# Mutating a minibinder against a nuclear transport factor 2 family protein

The surface this binder covered, on a nuclear transport factor 2 family protein from Pseudomonadota, ran along a helix, into the following loop and across neighbouring strands. It mixed nonpolar side chains with charged ones and exposed backbone.

Target sequence: MDTDARALHSLAQTYFDGAYEMDADKFASIFHPSSSVTKVGDDGNVNVTPIGTWLAAVRNMKAPKQQGLERRDQILSIDVDGELALLKLKLQIPPRYFTDMLSCLKVNGTWKIAQKVMTSKT

Starting binder, 68 residues: GAEAFLREVYREFGLSEAEQRRFRRKYERFLEQPVDAEKFEREMLRRMYSGDTEGLLERMLQIFDAVP

The predicted pose of the binder on its target:
């Protein structure tokens, strides 16, 4: 496993832990400050949330860990092309199921998430 | 509680009746998620009372939409 693959795998583990703990600091450590989260909202519109606002939402959520919920985290793929990567992840924290695509860039030698596009279901 | 918070938002941002209904609807859906409502309301009220309000209404609406 090359160095970029190891770093991206580690980034994915931090992401999974951030989601289970609702730990905004863990997320802030792997998201680029200019990044965003994009999803289809309840009204059918595409919502683009700047990362600072998304982190504020995280800080106001009760953590699945504190609720004792089960978790199953999967890395479906890691595709690396130079300083660009795409991670496809699945997070299962019943009754909620998330599929996340993380577009990542290597910025000054460090991998950061530049954009998250996601869907969820219950 | 939530009614007092909503009243302060309506007052601070001068929301029309239609805007008030939209905001309330989004906030009520936000409260259906595993959120810490008292923490959220306290922080937003603090910002409103301190005058830290530029972009705050839009940020609140975006937070409501961001919750998974």
């Amino acid at each position: 496993m090359d160095t970029d693959a190891r770093a991206l795998h580690s980034l994915a583990q931090t992401y999974f832990d951030g989601a289970y703990e609702m730990d905004a600091d863990k997320f802030a450590s792997i998201f680029h400050p200019s990044s965003s989260v994009t999803k289809v909202g309840d009204d059918g519109n595409v919502n683009v949330t700047p990362i600072g606002t998304w982190l504020a939402a995280v800080r106001n959520m009760k953590a699945p860990k504190q609720q004792g919920l089960e978790r199953r985290d999967q890395i479906l793929s890691i595709d690396v092309d130079g300083e660009l990567a795409l991670l496809k992840l699945k997070l299962q924290i019943p009754p909620r199921y998330f599929t996340d695509m993380l577009s990542c860039l290597k910025v000054n030698g460090t991998w950061k998430i530049a954009q998250k596009v996601m869907t969820s279901k219950t | 509680g939530a009614e007092a918070f909503l009243r302060e938002v309506y007052r601070e941002f001068g929301l029309s009746e239609a805007e008030q209904r939209r905001f309330r609807r989004k906030y009520e859906r936000f409260l259906e998620q595993p959120v810490d409502a008292e923490k959220f309301e306290r922080e937003m009220l603090r910002r409103m009372y301190s005058g830290d309000t530029e972009g705050l209404l839009e940020r609140m609406l975006q937070i409501f939409d961001a919750v998974p």

All structures and binding effects described here were predicted by computer, not measured at the bench. Each mutant was compared with the reference, the best design up to that point. Target residues are always labelled as such; all others belong to the binder.

## P34→Y/D65→N

The P34→Y/D65→N mutant ranked lower than the starting design. Loop residue P34 had rested against target M61 and shared a backbone hydrogen bond with target K62, while the backbone of D65, in helix 4, bonded to target K39. The mutant could not be placed reliably. Proline's rigid ring may have helped shape the loop, but neither mutation was tested alone.

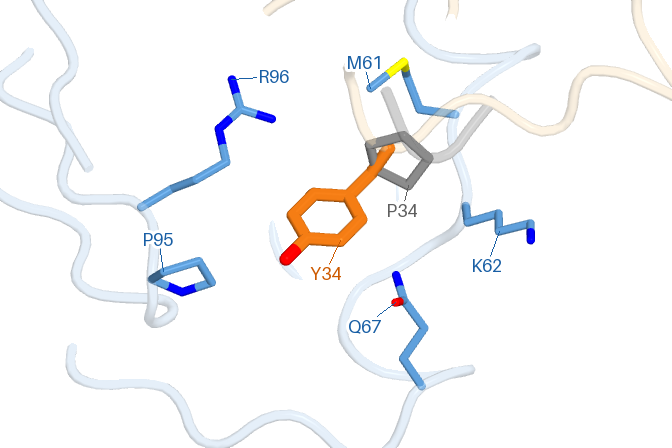
P34→Y near target M61, K62 and R96, with the old side chain gray, the new one orange and target residues blue. In every panel, a dashed line is a polar contact in that particular model; the text goes by what most predictions agree on, which may be fewer bonds.

## R29→Q/A66→L

Computed binding went down sharply with R29→Q/A66→L. R29, in helix 2, had grazed target D42, and A66, in helix 4, lay just within reach of target K39, T49, W54 and A57. No dependable complex emerged. Leucine may have crowded that space, and glutamine removed a positive charge near an acidic side chain.

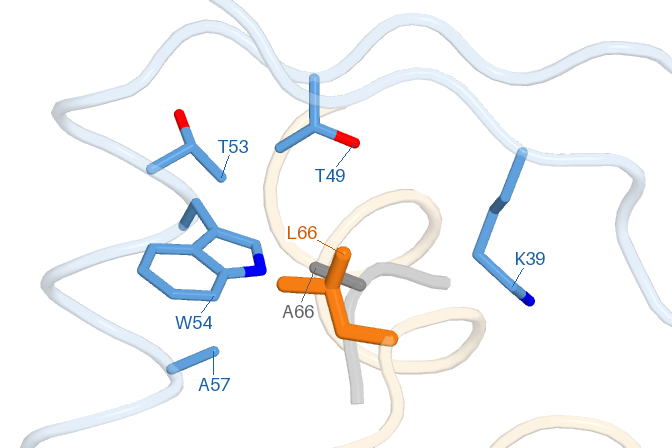
A66→L among target K39, T49, W54 and A57.

## A66→Q

On its own, A66→Q ranked lower. Alanine's light contacts gave way to an uncertain binding position. A plausible reading is that the gap between the target's strands and helix suited a methyl group better than a long polar side chain.

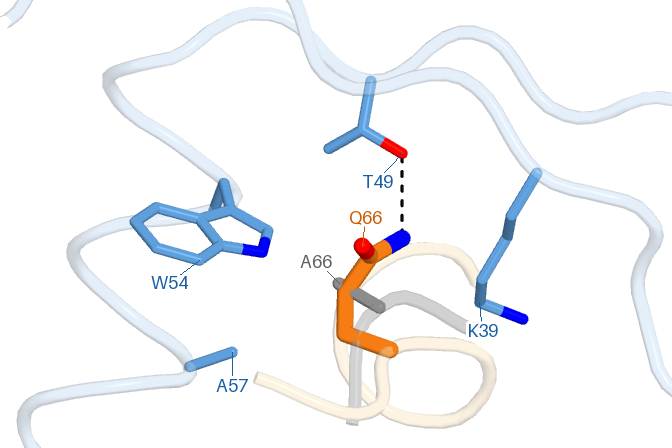
A66→Q with target K39, T49, W54 and A57.

## V35→D/F40→S

V35→D/F40→S ranked far lower. Loop residue V35 had brushed target N60, M61 and K62, and F40, in helix 3, had leaned on target N60. With both nonpolar side chains made polar, the model found no convincing fit. Lost packing was a likely cause, though the pair could not show how much each contributed.

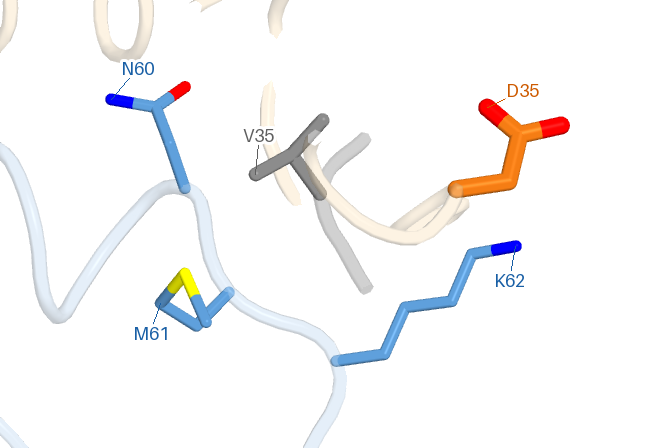
V35→D, laid onto the earlier design's pose, beside target N60, M61 and K62.

## I63→W/D65→N

With I63→W/D65→N, computed binding dropped steeply. I63, in helix 4, had nestled against target A56 and A57, and D65 had supplied its backbone bond to target K39. The mutant's placement was unresolved. Alanines let helices approach closely, so tryptophan may have been too bulky, although D65→N could share the blame.

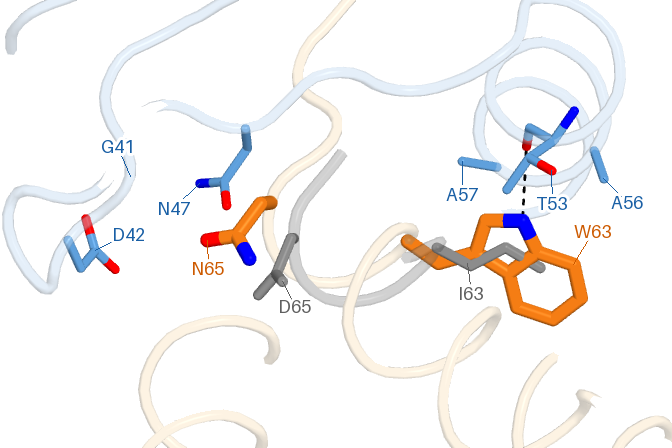
I63→W/D65→N with target D42, N47, T53, A56 and A57.

## V67→T

V67→T left computed binding about level. V67, in helix 4, had touched target M61 and bonded through its backbone to target K39. Threonine, similar in shape but polar, kept a hydrogen bond to that lysine and lost the methionine contact. Shifts elsewhere may have compensated: V35 settled against target M61, and P68 traded target F98 for target W54 and A57. The starting design remained the reference.

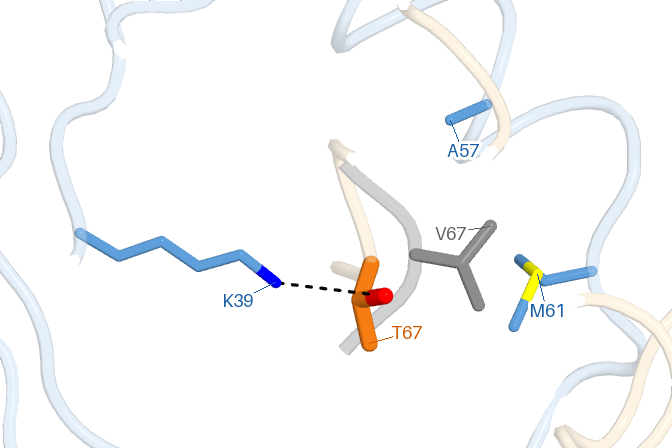
V67→T beside target K39, A57 and M61.

## Q33→F

Computed binding went up with Q33→F. The loop glutamine had scarcely reached target R96, whereas phenylalanine lay against it. An aromatic ring can pair favorably with arginine's flat, positively charged end, which may explain the gain. This mutant became the reference.

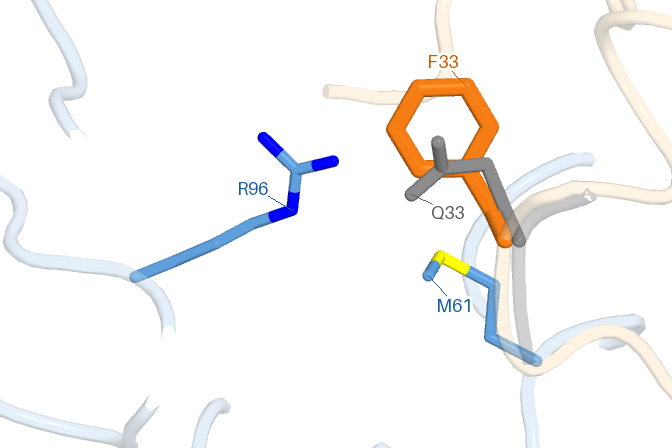
Q33→F beside target M61 and R96.

## F33→W/P68→R

F33→W/P68→R ranked lower than the new reference. Tryptophan kept the contact with target R96 and added target M61. At the binder's C-terminus, proline had touched target M61, R96 and F98; arginine instead formed a salt bridge with target D42 and a backbone bond to target K39. The new contacts perhaps failed to repay the lost proline packing, but either mutation could have been responsible.

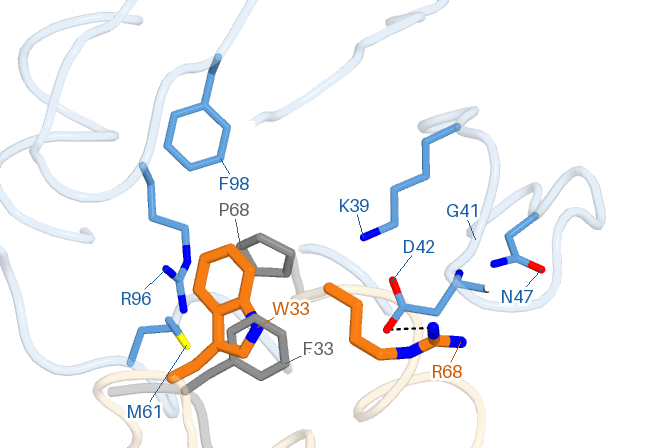
F33→W/P68→R with target K39, D42, M61, R96 and F98.

## D36→T/K39→D

A large fall in computed binding followed D36→T/K39→D. Loop residue D36 had bonded backbone to backbone with target N60, and binder K39, in helix 3, had hydrogen-bonded to the backbone of target R59. The mutant had no trustworthy docking position. Aspartate's side chain cannot replace lysine's as a hydrogen-bond donor, one possible reason for the pair's result.

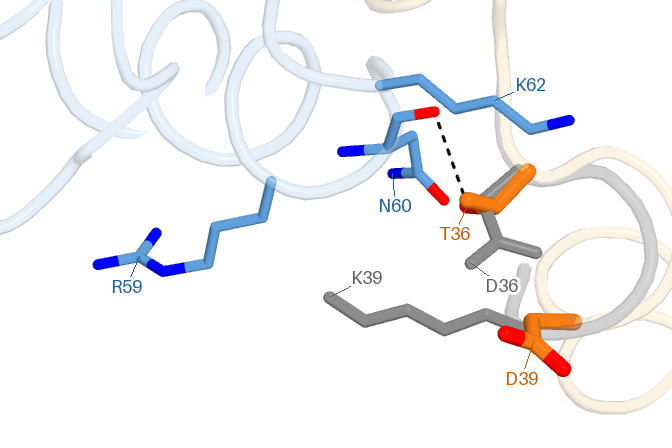
Binder D36→T/K39→D near target R59, N60 and K62.

## F40→D

The single mutant F40→D ranked far lower. A short, charged side chain replaced the ring that had covered target N60, and the predicted complex became unreliable. Together with the earlier serine mutant, this suggested that the position needed a large ring, for the interface or for the binder's own fold.

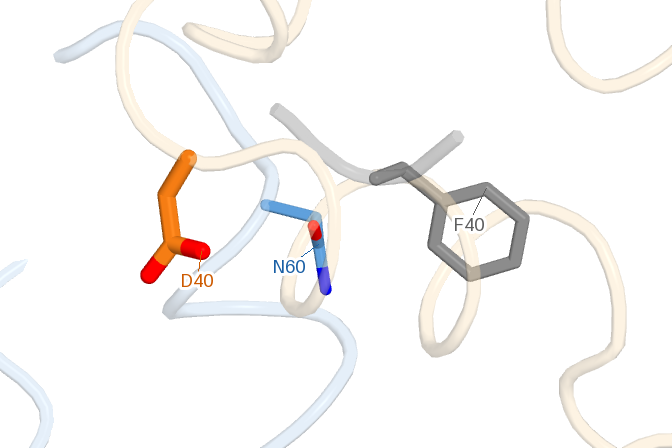
F40→D, laid onto the earlier design's pose, next to target N60.

## A66→G

A66→G sent computed binding far down. In the reference, the A66 backbone hydrogen-bonded to target K39; with glycine, the binder's location was in doubt. Glycine removes the methyl group and tends to loosen helices. Since mutants with larger residues here also ranked lower, alanine seemed to balance small size with helix stability.

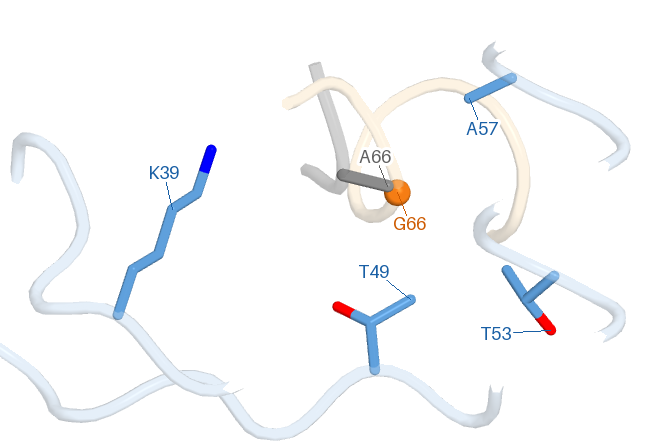
A66→G among target K39, T49, T53 and A57.

## R29→V

R29→V ranked lower. In this reference, R29 formed a salt bridge with target D42, which the short, uncharged valine hardly reached. A66 gained a contact with target T49, but that apparently did not make up for the lost charge pair.

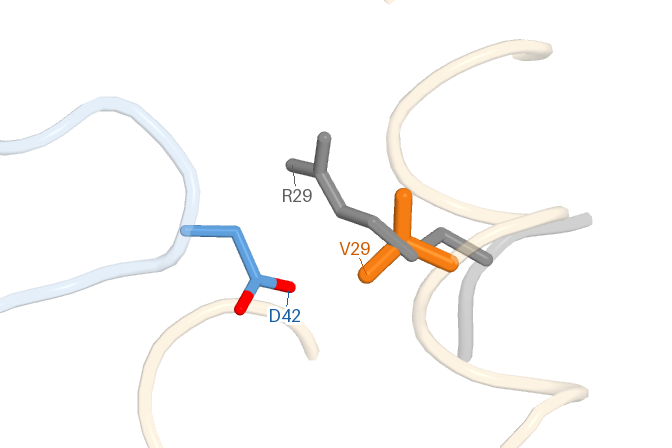
R29→V next to target D42.

## F33→V/F40→Y

Computed binding went down for F33→V/F40→Y. Valine only skimmed target R96, consistent with the value of a ring at position 33. Tyrosine preserved the contact with target N60, but binder K39 lost its bond to the backbone of target R59. Either loss could have mattered.

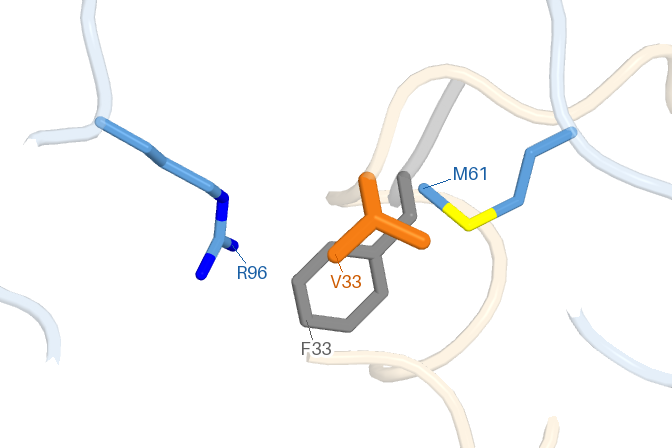
F33→V beside target M61 and R96.

## V67→L

The V67→L mutant ranked lower. Leucine retained the backbone bond to target K39 but no longer rested on target M61. Threonine had given up the same contact without a clear cost, but this time no new packing appeared elsewhere, which may account for the difference.

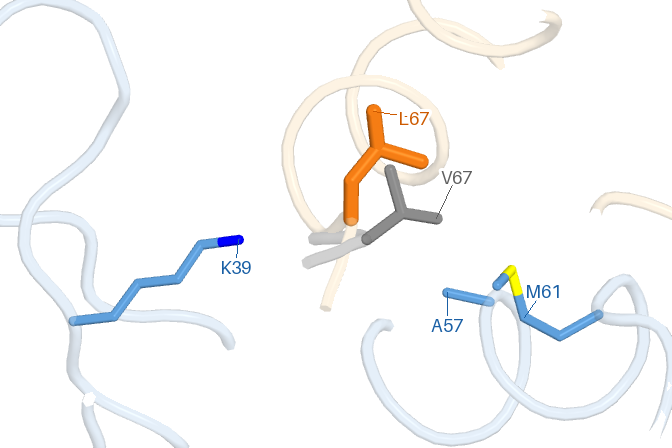
V67→L with target K39, A57 and M61.

## P68→I

With P68→I, computed binding went up markedly. Proline's contacts with target M61, R96 and F98 gave way to packing against target D42 and a backbone hydrogen bond to target R96. The V67 backbone switched from target K39 to target R96 as well, and V35 closed onto target M61. Removing proline's constraint probably let the chain end rearrange around the arginine. This mutant, which also carried Q33→F, became the reference.

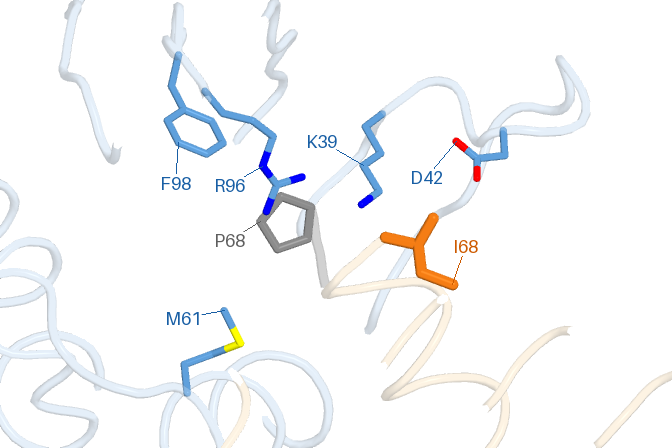
P68→I among target K39, D42, M61, R96 and F98.

## D36→S

The ranking was essentially unchanged by D36→S. Serine made the same backbone bond with target N60, an interaction that does not directly use the side chain, which may explain the tolerance. V35 lost its packing against target M61 at no evident cost. The mutation was not kept.

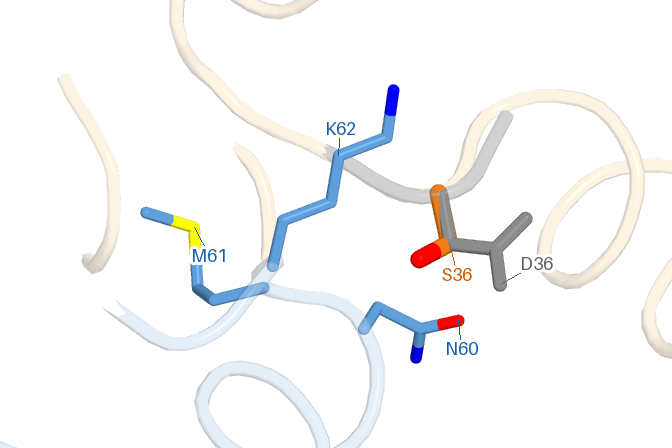
D36→S near target N60, M61 and K62.

## R11→S/R59→E

R11→S/R59→E ranked higher. Position 11, in helix 1, had no consistent target contact before or after. Binder R59, in helix 4, had faintly touched target G52, T53 and A56, and glutamate only grazed target T53. The contacts did not explain the gain, and neither mutation could be credited alone. Both passed into the reference.

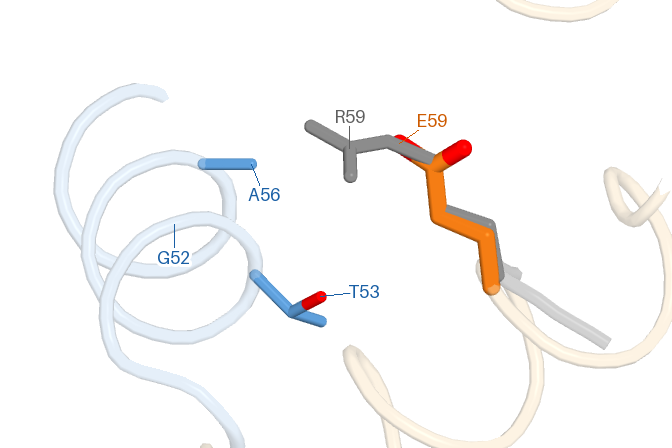
Binder R59→E beside target G52, T53 and A56.

## Q62→F

Q62→F ranked much lower. The glutamine, in helix 4, had lightly touched target V48, T49, P50 and T53, while phenylalanine pressed against target T53. The ring may have suited this partly polar patch poorly, though the contacts left the size of the drop unexplained. Glutamine was retained.

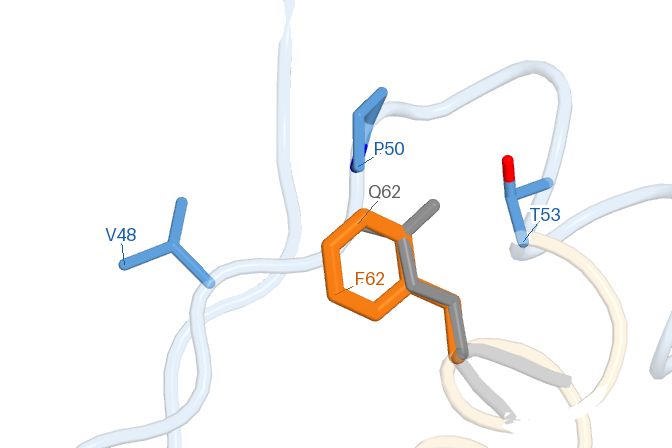
Q62→F with target V48, P50 and T53.

## The final design

The best design carried R11→S/Q33→F/R59→E/P68→I and ranked far higher than the start, with a confidently predicted interface.

Final sequence: GAEAFLREVYSEFGLSEAEQRRFRRKYERFLEFPVDAEKFEREMLRRMYSGDTEGLLEEMLQIFDAVI

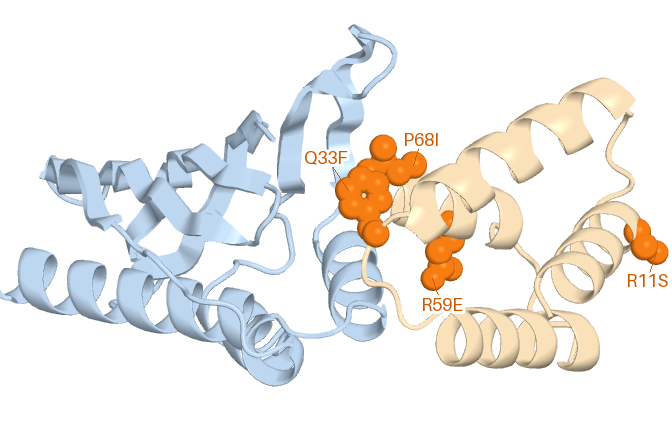
The whole final complex, with the target pale blue, the binder pale orange and side chains that differ from the start as orange spheres.

## What this target wants from a binder

The predictions favored engaging target R96 in two ways: with phenylalanine at binder position 33, and with backbone bonds from positions 67 and 68, seen when isoleucine ended the chain. They also favored arginine at 29, opposite target D42.

Along the target's helix and loop, the modelled interface relied on backbone bonds from P34 and D36, a lysine donor at binder position 39, and nonpolar packing from P34, V35, F40, I63 and V67. The D65 and A66 backbones held target K39. Serine was tolerated at 36 and threonine at 67, while serine at 11 and glutamate at 59 helped as a pair. Preferences at 34, 35, 39, 63 and 65 were less certain, since those positions changed only in double mutants.

The predictions argued against glycine or larger replacements for alanine at 66, small polar residues at 40, valine at 29, leucine at 67 and phenylalanine at 62. A new contact did not by itself mean better computed binding, so each is best weighed against the contacts it displaces.